# Fitting a minibinder to the helical surface of MIX23

How can a small protein grip a surface that is both oily and charged? On MIX23, the target here, the helical site mixes nonpolar side chains with acidic and basic ones. A binder must cover the former without stranding the latter away from water or a partner.

Target sequence: MAAPSNQQYLPCDDFMKFQDALKKLRLIDDRIVHALNTTIPTQSFRDKVNVTSECKRLYEEMQISYDQRDKSIRHCIELVNDDVKKLRQRKLEAPDDVEVLRALRKEQTKLRLMQQEMSIEEVVKDRTLKVFYERCRDNYTPPAAPIVL

Starting 91-residue binder: NSSAARREAAEDVARIARIVFRRVGGQVLENAIDAGDPEIGTEAGRRRNYYIFLDDSTQILNQVLPYFDDEFIRALLEQLIRLLEALLAQQ

A model of the two together, with the target as the first chain:
Amino acid sequence: MAAPSNQQYLPCDDFMKFQDALKKLRLIDDRIVHALNTTIPTQSFRDKVNVTSECKRLYEEMQISYDQRDKSIRHCIELVNDDVKKLRQRKLEAPDDVEVLRALRKEQTKLRLMQQEMSIEEVVKDRTLKVFYERCRDNYTPPAAPIVL
Amino acid sequence: NSSAARREAAEDVARIARIVFRRVGGQVLENAIDAGDPEIGTEAGRRRNYYIFLDDSTQILNQVLPYFDDEFIRALLEQLIRLLEALLAQQ
């Protein structure tokens, strides 16, 4: 059963804090890959039920982490994108206002950097899932994973 | 078996290249359009977007280095280089 009580969003107003928090969440992937490469193969005389249980547990842990990360990143991107749209409108209304131009450039940079993090998420998740399927395919078949993103 | 493993590796590189390069390229163009870049469609605008694309792709590759071995990263870099050569050859 998923534990949805953790609704803590990443900090959206400071990209460095956003990135640091996200990198900490990605440590879960490193731990899961480590378990897949060391613990699963070395259970040489355990029955298949034990390996199946562990693979299921790891898969469920991945899905909870991925859901949390995806929602948090998309939330921040949406907020920053809304701010960019407002600043673009203010630029149209005051095209020579230096403070509007500076604020717009700052928010556009933040948006671009957060979009980079979304691409990194897709790569990290793809790699972790690849390792998972390689190590667990004989013992556990998860529900079809969403192909998006 | 070695041809099957080689095909699987090539499919993995292609999948990751799509995530990194095609998605980044589309995002760069979309961001330029949303920003109202008056140079969209000009040589200057294409050159600027080319450098943003290169910077973004390079930063993503750098961030994902720990997840892949050197041979895989080399293959991704080769695909990035081929894509950049094709973009430069268009004009």

All structures and binding outcomes here come from computation, and none has been measured. Each candidate makes one or two swaps in the current lead, initially the starting binder, and is compared with it.

## R15Y/D56K

What if binder R15 becomes aromatic and D56 reverses charge?

Prediction: A loss, with no reliable placement on the target. R15 originally forms a salt bridge with target D126, and D56 with target R112. Both pairings are forfeited, and lysine may repel R112, but the swaps' effects cannot be separated.

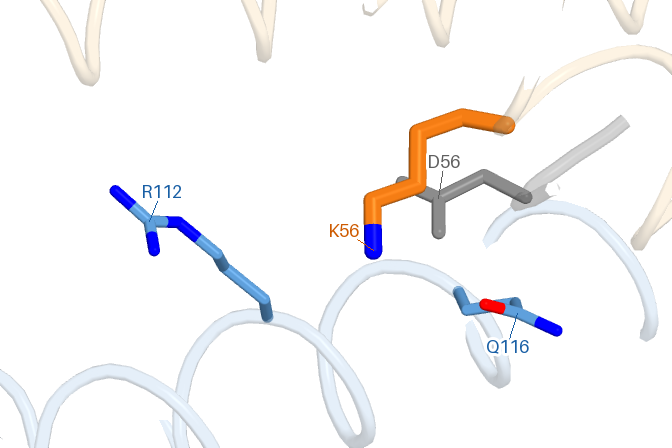
D56K near target R112 and Q116, with the old side chain gray, the new one orange and target residues blue. These views use one predicted model apiece and draw its polar contacts as dashes; a bond that most other predictions lack is treated as absent in the text.

## F68M

Can methionine replace phenylalanine in the binder's loop?

Prediction: Affinity falls steeply, and the docking becomes uncertain. F68 rests against target V123 and R127, where a flexible chain probably cannot reproduce the ring's broad, rigid surface.

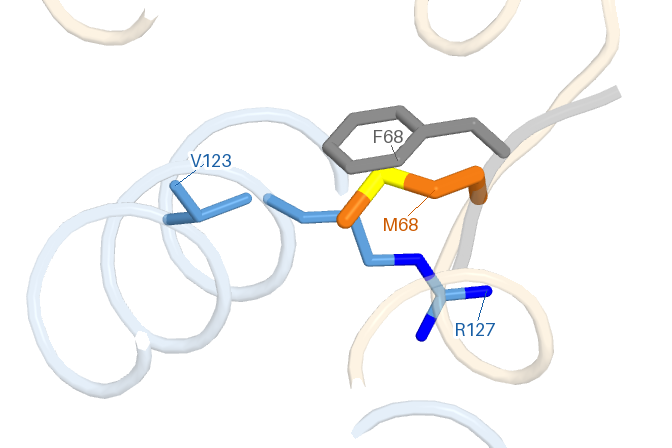
F68M with target V123 and R127.

## I19V

Does one carbon matter at position 19 of the binder's first helix?

Prediction: A large loss, leaving no dependable binding mode. I19 lies against target E122 and D126, and the shorter valine may fail to reach their nonpolar stems.

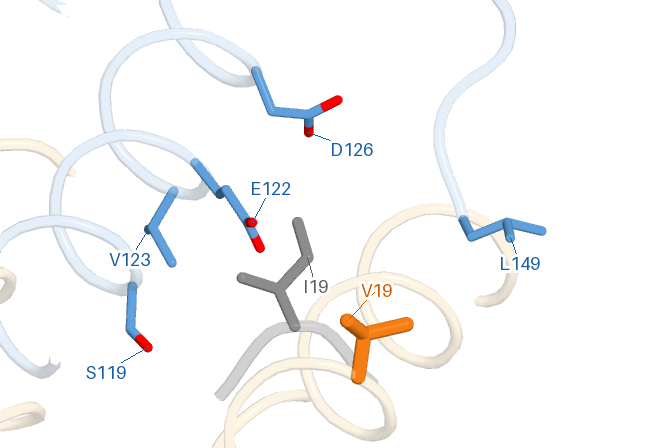
I19V among target S119, E122, V123 and D126.

## Q27K/N31Y

How do lysine and tyrosine fare farther along that helix?

Prediction: Binding is reduced. K27 keeps the glutamine's contact with target Q115, but Y31 gives up the asparagine's hydrogen bond to it. Binder R23 also loses packing against target E122. Either change could contribute.

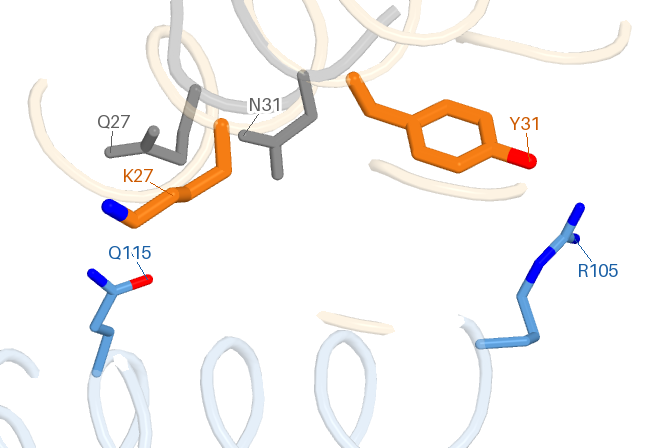
Q27K/N31Y near target R105 and Q115, with the old binder overlaid on the new pose.

## Q27M/F68Y

What about methionine at binder position 27 and a hydroxyl on ring 68?

Prediction: Affinity falls, and the complex is poorly defined. Q27 normally meets target Q115, while F68 covers target V123 and R127. The hydroxyl may be awkward to bury, though methionine could also be responsible.

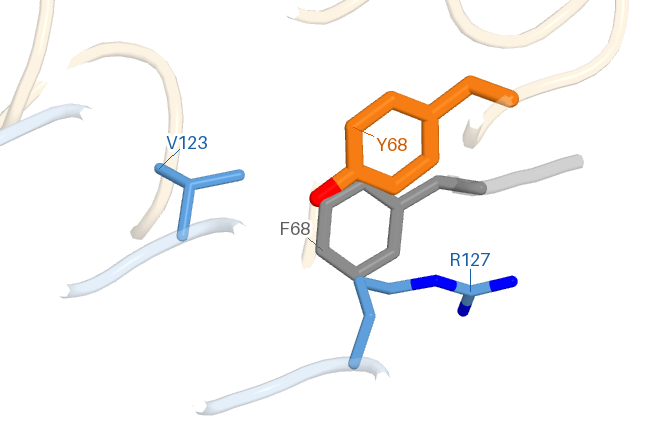
F68Y beside target V123 and R127.

## Y51F

What happens when Y51, in the binder's second helix, sheds its hydroxyl?

Prediction: A gain, making this the current lead. Neither ring touches the target consistently, so contacts do not explain the result. An effect within the binder is possible.

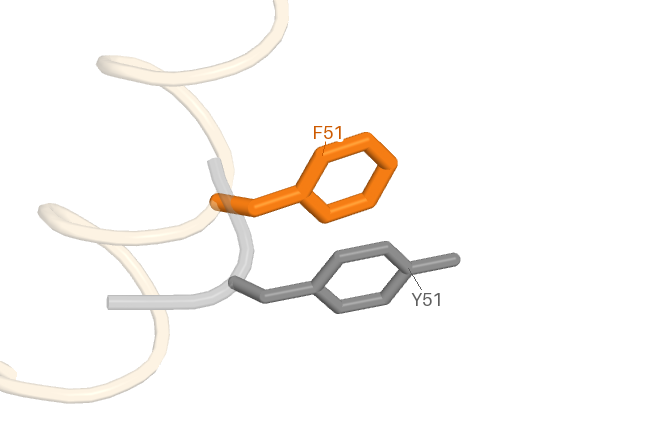
Y51F, with no target residue close enough to draw.

## E8A/A35R

What follows from trimming binder E8 and enlarging A35?

Prediction: Binding is essentially unchanged, and the current lead stays. Alanine drops a salt bridge to target K130 but also ends an unfavorable approach to target E134, so these may cancel. R35 only grazes target R88, as alanine does, and Q108.

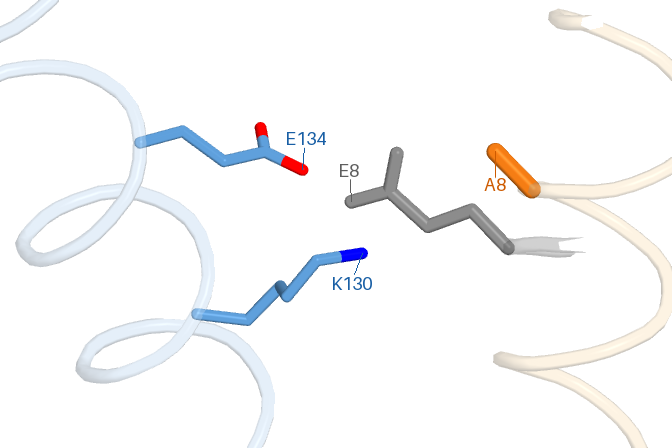
E8A with target K130 and E134.

## I16R/Q59N

Suppose binder I16 turns basic while Q59 shortens?

Prediction: Affinity drops sharply, and the binder shifts. R16 trades packing on target V123 for a salt bridge to target D126, while binder R15 and E8 lose their bridges. N59 turns a faint contact with target Q116 into a hydrogen bond. The new polar links apparently cannot offset the disruption.

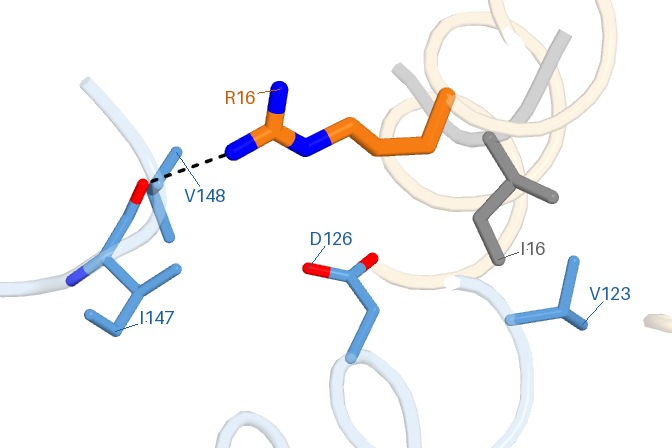
I16R near target V123, D126, I147 and V148.

## D56L/Q59R

What do leucine and arginine do in the binder's second helix?

Prediction: Binding is improved, and both swaps enter the current lead. D56's salt bridge to target R112 and hydrogen bond to Q116 disappear, and L56 and R59 merely brush Q116. However, binder I19, I60 and V64 gain contacts with target V123, Q116 and I120, respectively. Closer packing may explain the gain.

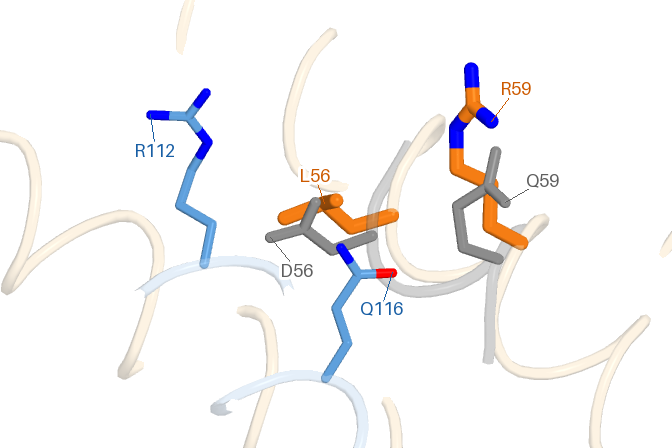
D56L/Q59R with target R112 and Q116.

## D34W/V64M

Is there room for larger side chains at binder positions 34 and 64?

Prediction: A large loss. Where D34 skims target R88, W34 hydrogen-bonds to it through the backbone and leans on target K85. M64 retains valine's partners, target I120 and V123, but binder Y67 loses packing against target R127. Crowding is plausible, though neither swap is isolated.

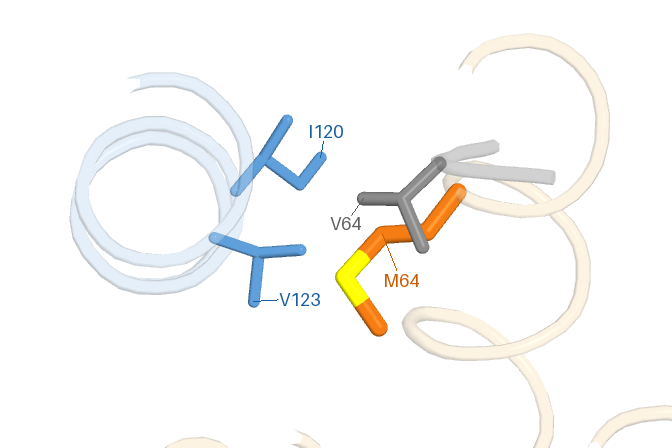
V64M with target I120 and V123.

## Q27Y/Q63Y

How do tyrosines compare with these two binder glutamines?

Prediction: Affinity falls. Y27 still meets target Q115. Y63 keeps target I120, reaches K23 and hydrogen-bonds to R26. These added contacts leave the loss unexplained.

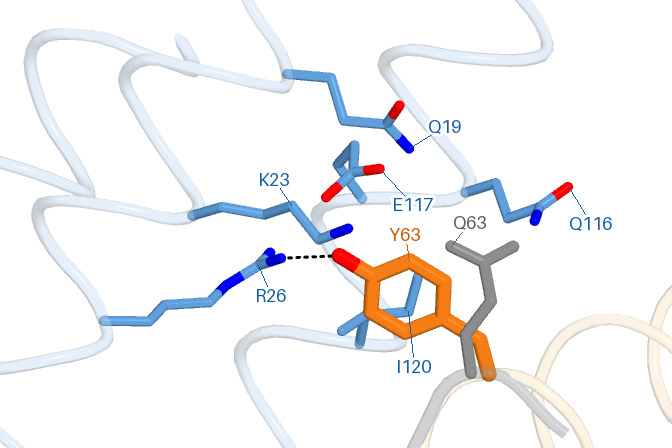
Q63Y among target Q19, K23, R26 and I120.

## L56D

What if binder position 56 returns to aspartate, now alongside R59?

Prediction: Binding is reduced. Unlike leucine, D56 bonds to target R112 and Q116, and polar links appear elsewhere. Yet binder I19 loses target V123, and I60 loses Q116. In this setting, packing seems to outweigh those bonds.

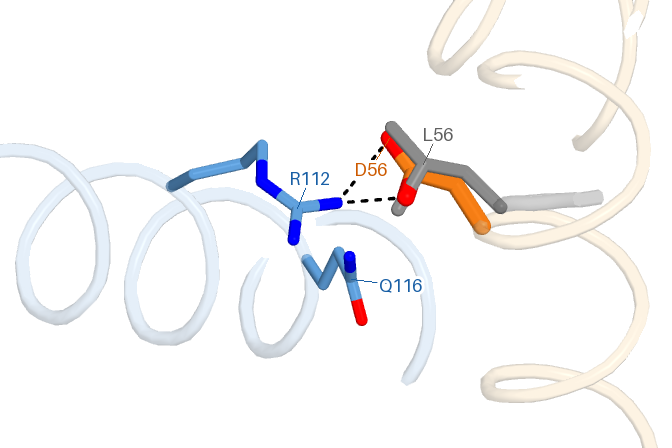
L56D with target R112 and Q116.

## L56E

And a longer acid at the same binder position?

Prediction: The loss is large. E56 replaces leucine's light touch on target Q116 with a salt bridge to R112, without aspartate's hydrogen bond. Binder I19 loses target V123, and V64 loses I120, suggesting that this pairing comes at the expense of nonpolar fit.

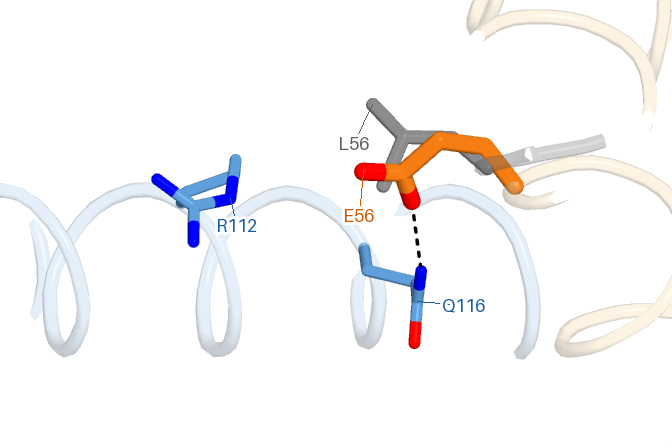
L56E with target R112 and Q116.

## V64W

Can tryptophan stand in for binder V64?

Prediction: Affinity plunges, and no convincing complex emerges. Valine nestles against target I120 and V123, where the large ring probably cannot fit.

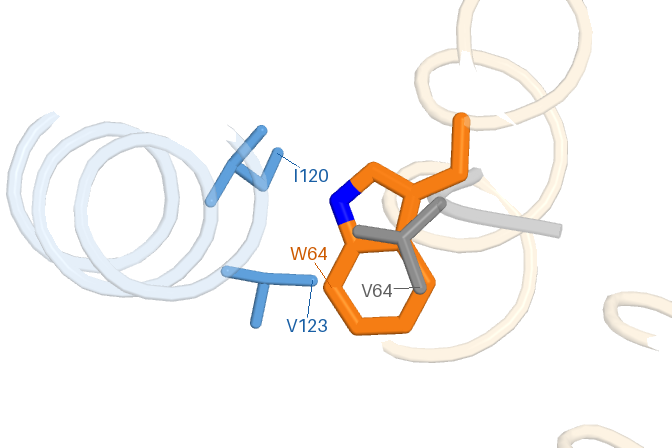
V64W beside target I120 and V123.

## I60R

How does arginine fare at binder position 60?

Prediction: Binding is greatly reduced, with the binder's position unresolved. I60 sits against target Q116 and S119. Arginine would likely bury a long, charged group with no acid to receive it.

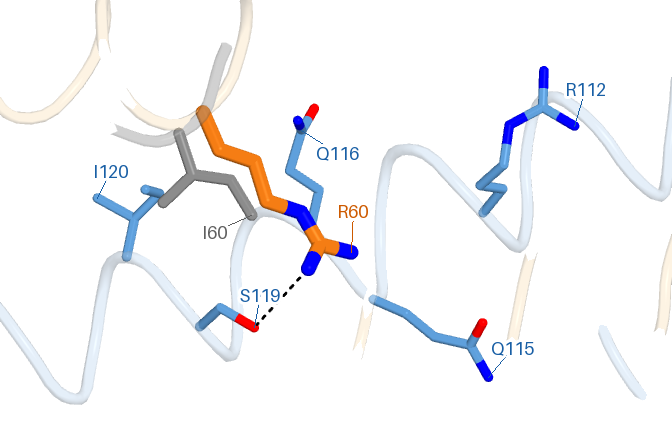
I60R among target R112, Q116, S119 and I120.

## E8R/Q27S

What if binder E8 reverses charge and Q27 shrinks?

Prediction: No appreciable change, so neither swap is kept. R8 has no lasting target contact, losing both the attraction to target K130 and the repulsion from E134. S27 only just reaches target Q115. Both positions seem peripheral.

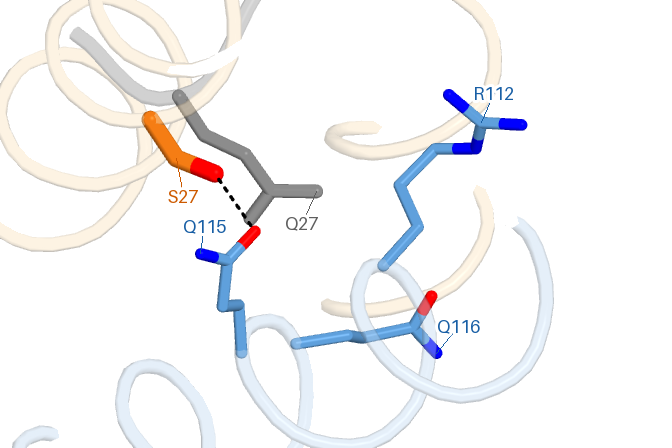
Q27S near target R112, Q115 and Q116.

## L56D/P66E

What happens when aspartate at binder position 56 comes with glutamate at 66?

Prediction: Affinity rises, and this becomes the current lead. D56 again bonds to target R112 and Q116. Binder D55 also pairs with R112, while R59 touches target L113 and hydrogen-bonds to Q116. Since L56D alone is a predicted loss, P66E makes the difference. E66 only grazes target K23, and proline has no stable target contact, so removing proline may help by regularizing the helix.

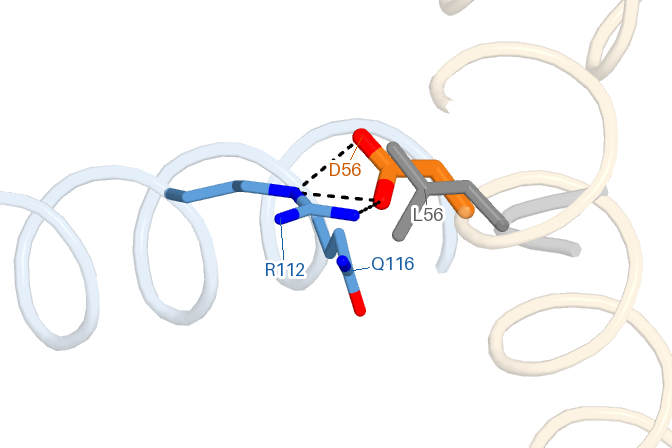
L56D with target R112 and Q116.

## The final design: Y51F/Q59R/P66E

The last candidate is the best overall, with a confidently modelled interface and a large predicted gain over the start. Position 56 is back to its original aspartate.

Final sequence: NSSAARREAAEDVARIARIVFRRVGGQVLENAIDAGDPEIGTEAGRRRNYFIFLDDSTRILNQVLEYFDDEFIRALLEQLIRLLEALLAQQ

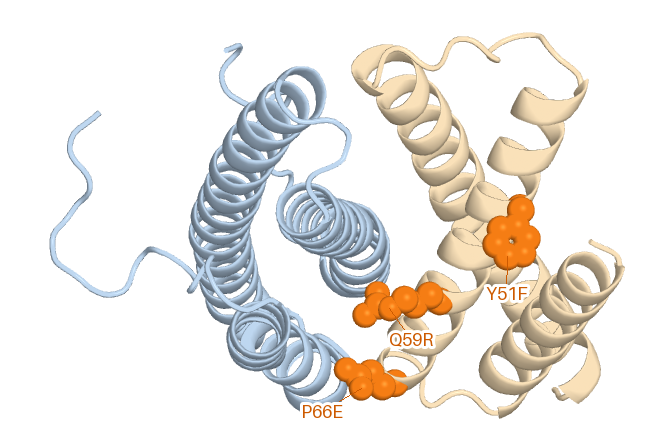
The final complex, with the target pale blue, the binder pale orange and side chains that differ from the start as orange spheres.

## What does MIX23 want from a binder?

The predictions favor a closely fitted nonpolar center. Binder I16, I19, I60 and V64 cover the target stretch around S119, I120 and V123, while aromatic Y67 and F68 lie against target R127. Single swaps argue for isoleucine at 19 and 60, a compact side chain at 64 and phenylalanine at 68.

Around that center, the favored design matches charges: binder D12 with target K130, R15 with D126, and D55 and D56 with R112. Binder N31 and R59 hydrogen-bond to target Q115 and Q116. Position 56 depends on context: leucine does better while P66 remains, but aspartate with E66 surpasses that pairing. The predictions also favor F51, which makes no lasting target contact.

They disfavor shrinking, overfilling or charging the center, and adding salt bridges at the cost of its packing.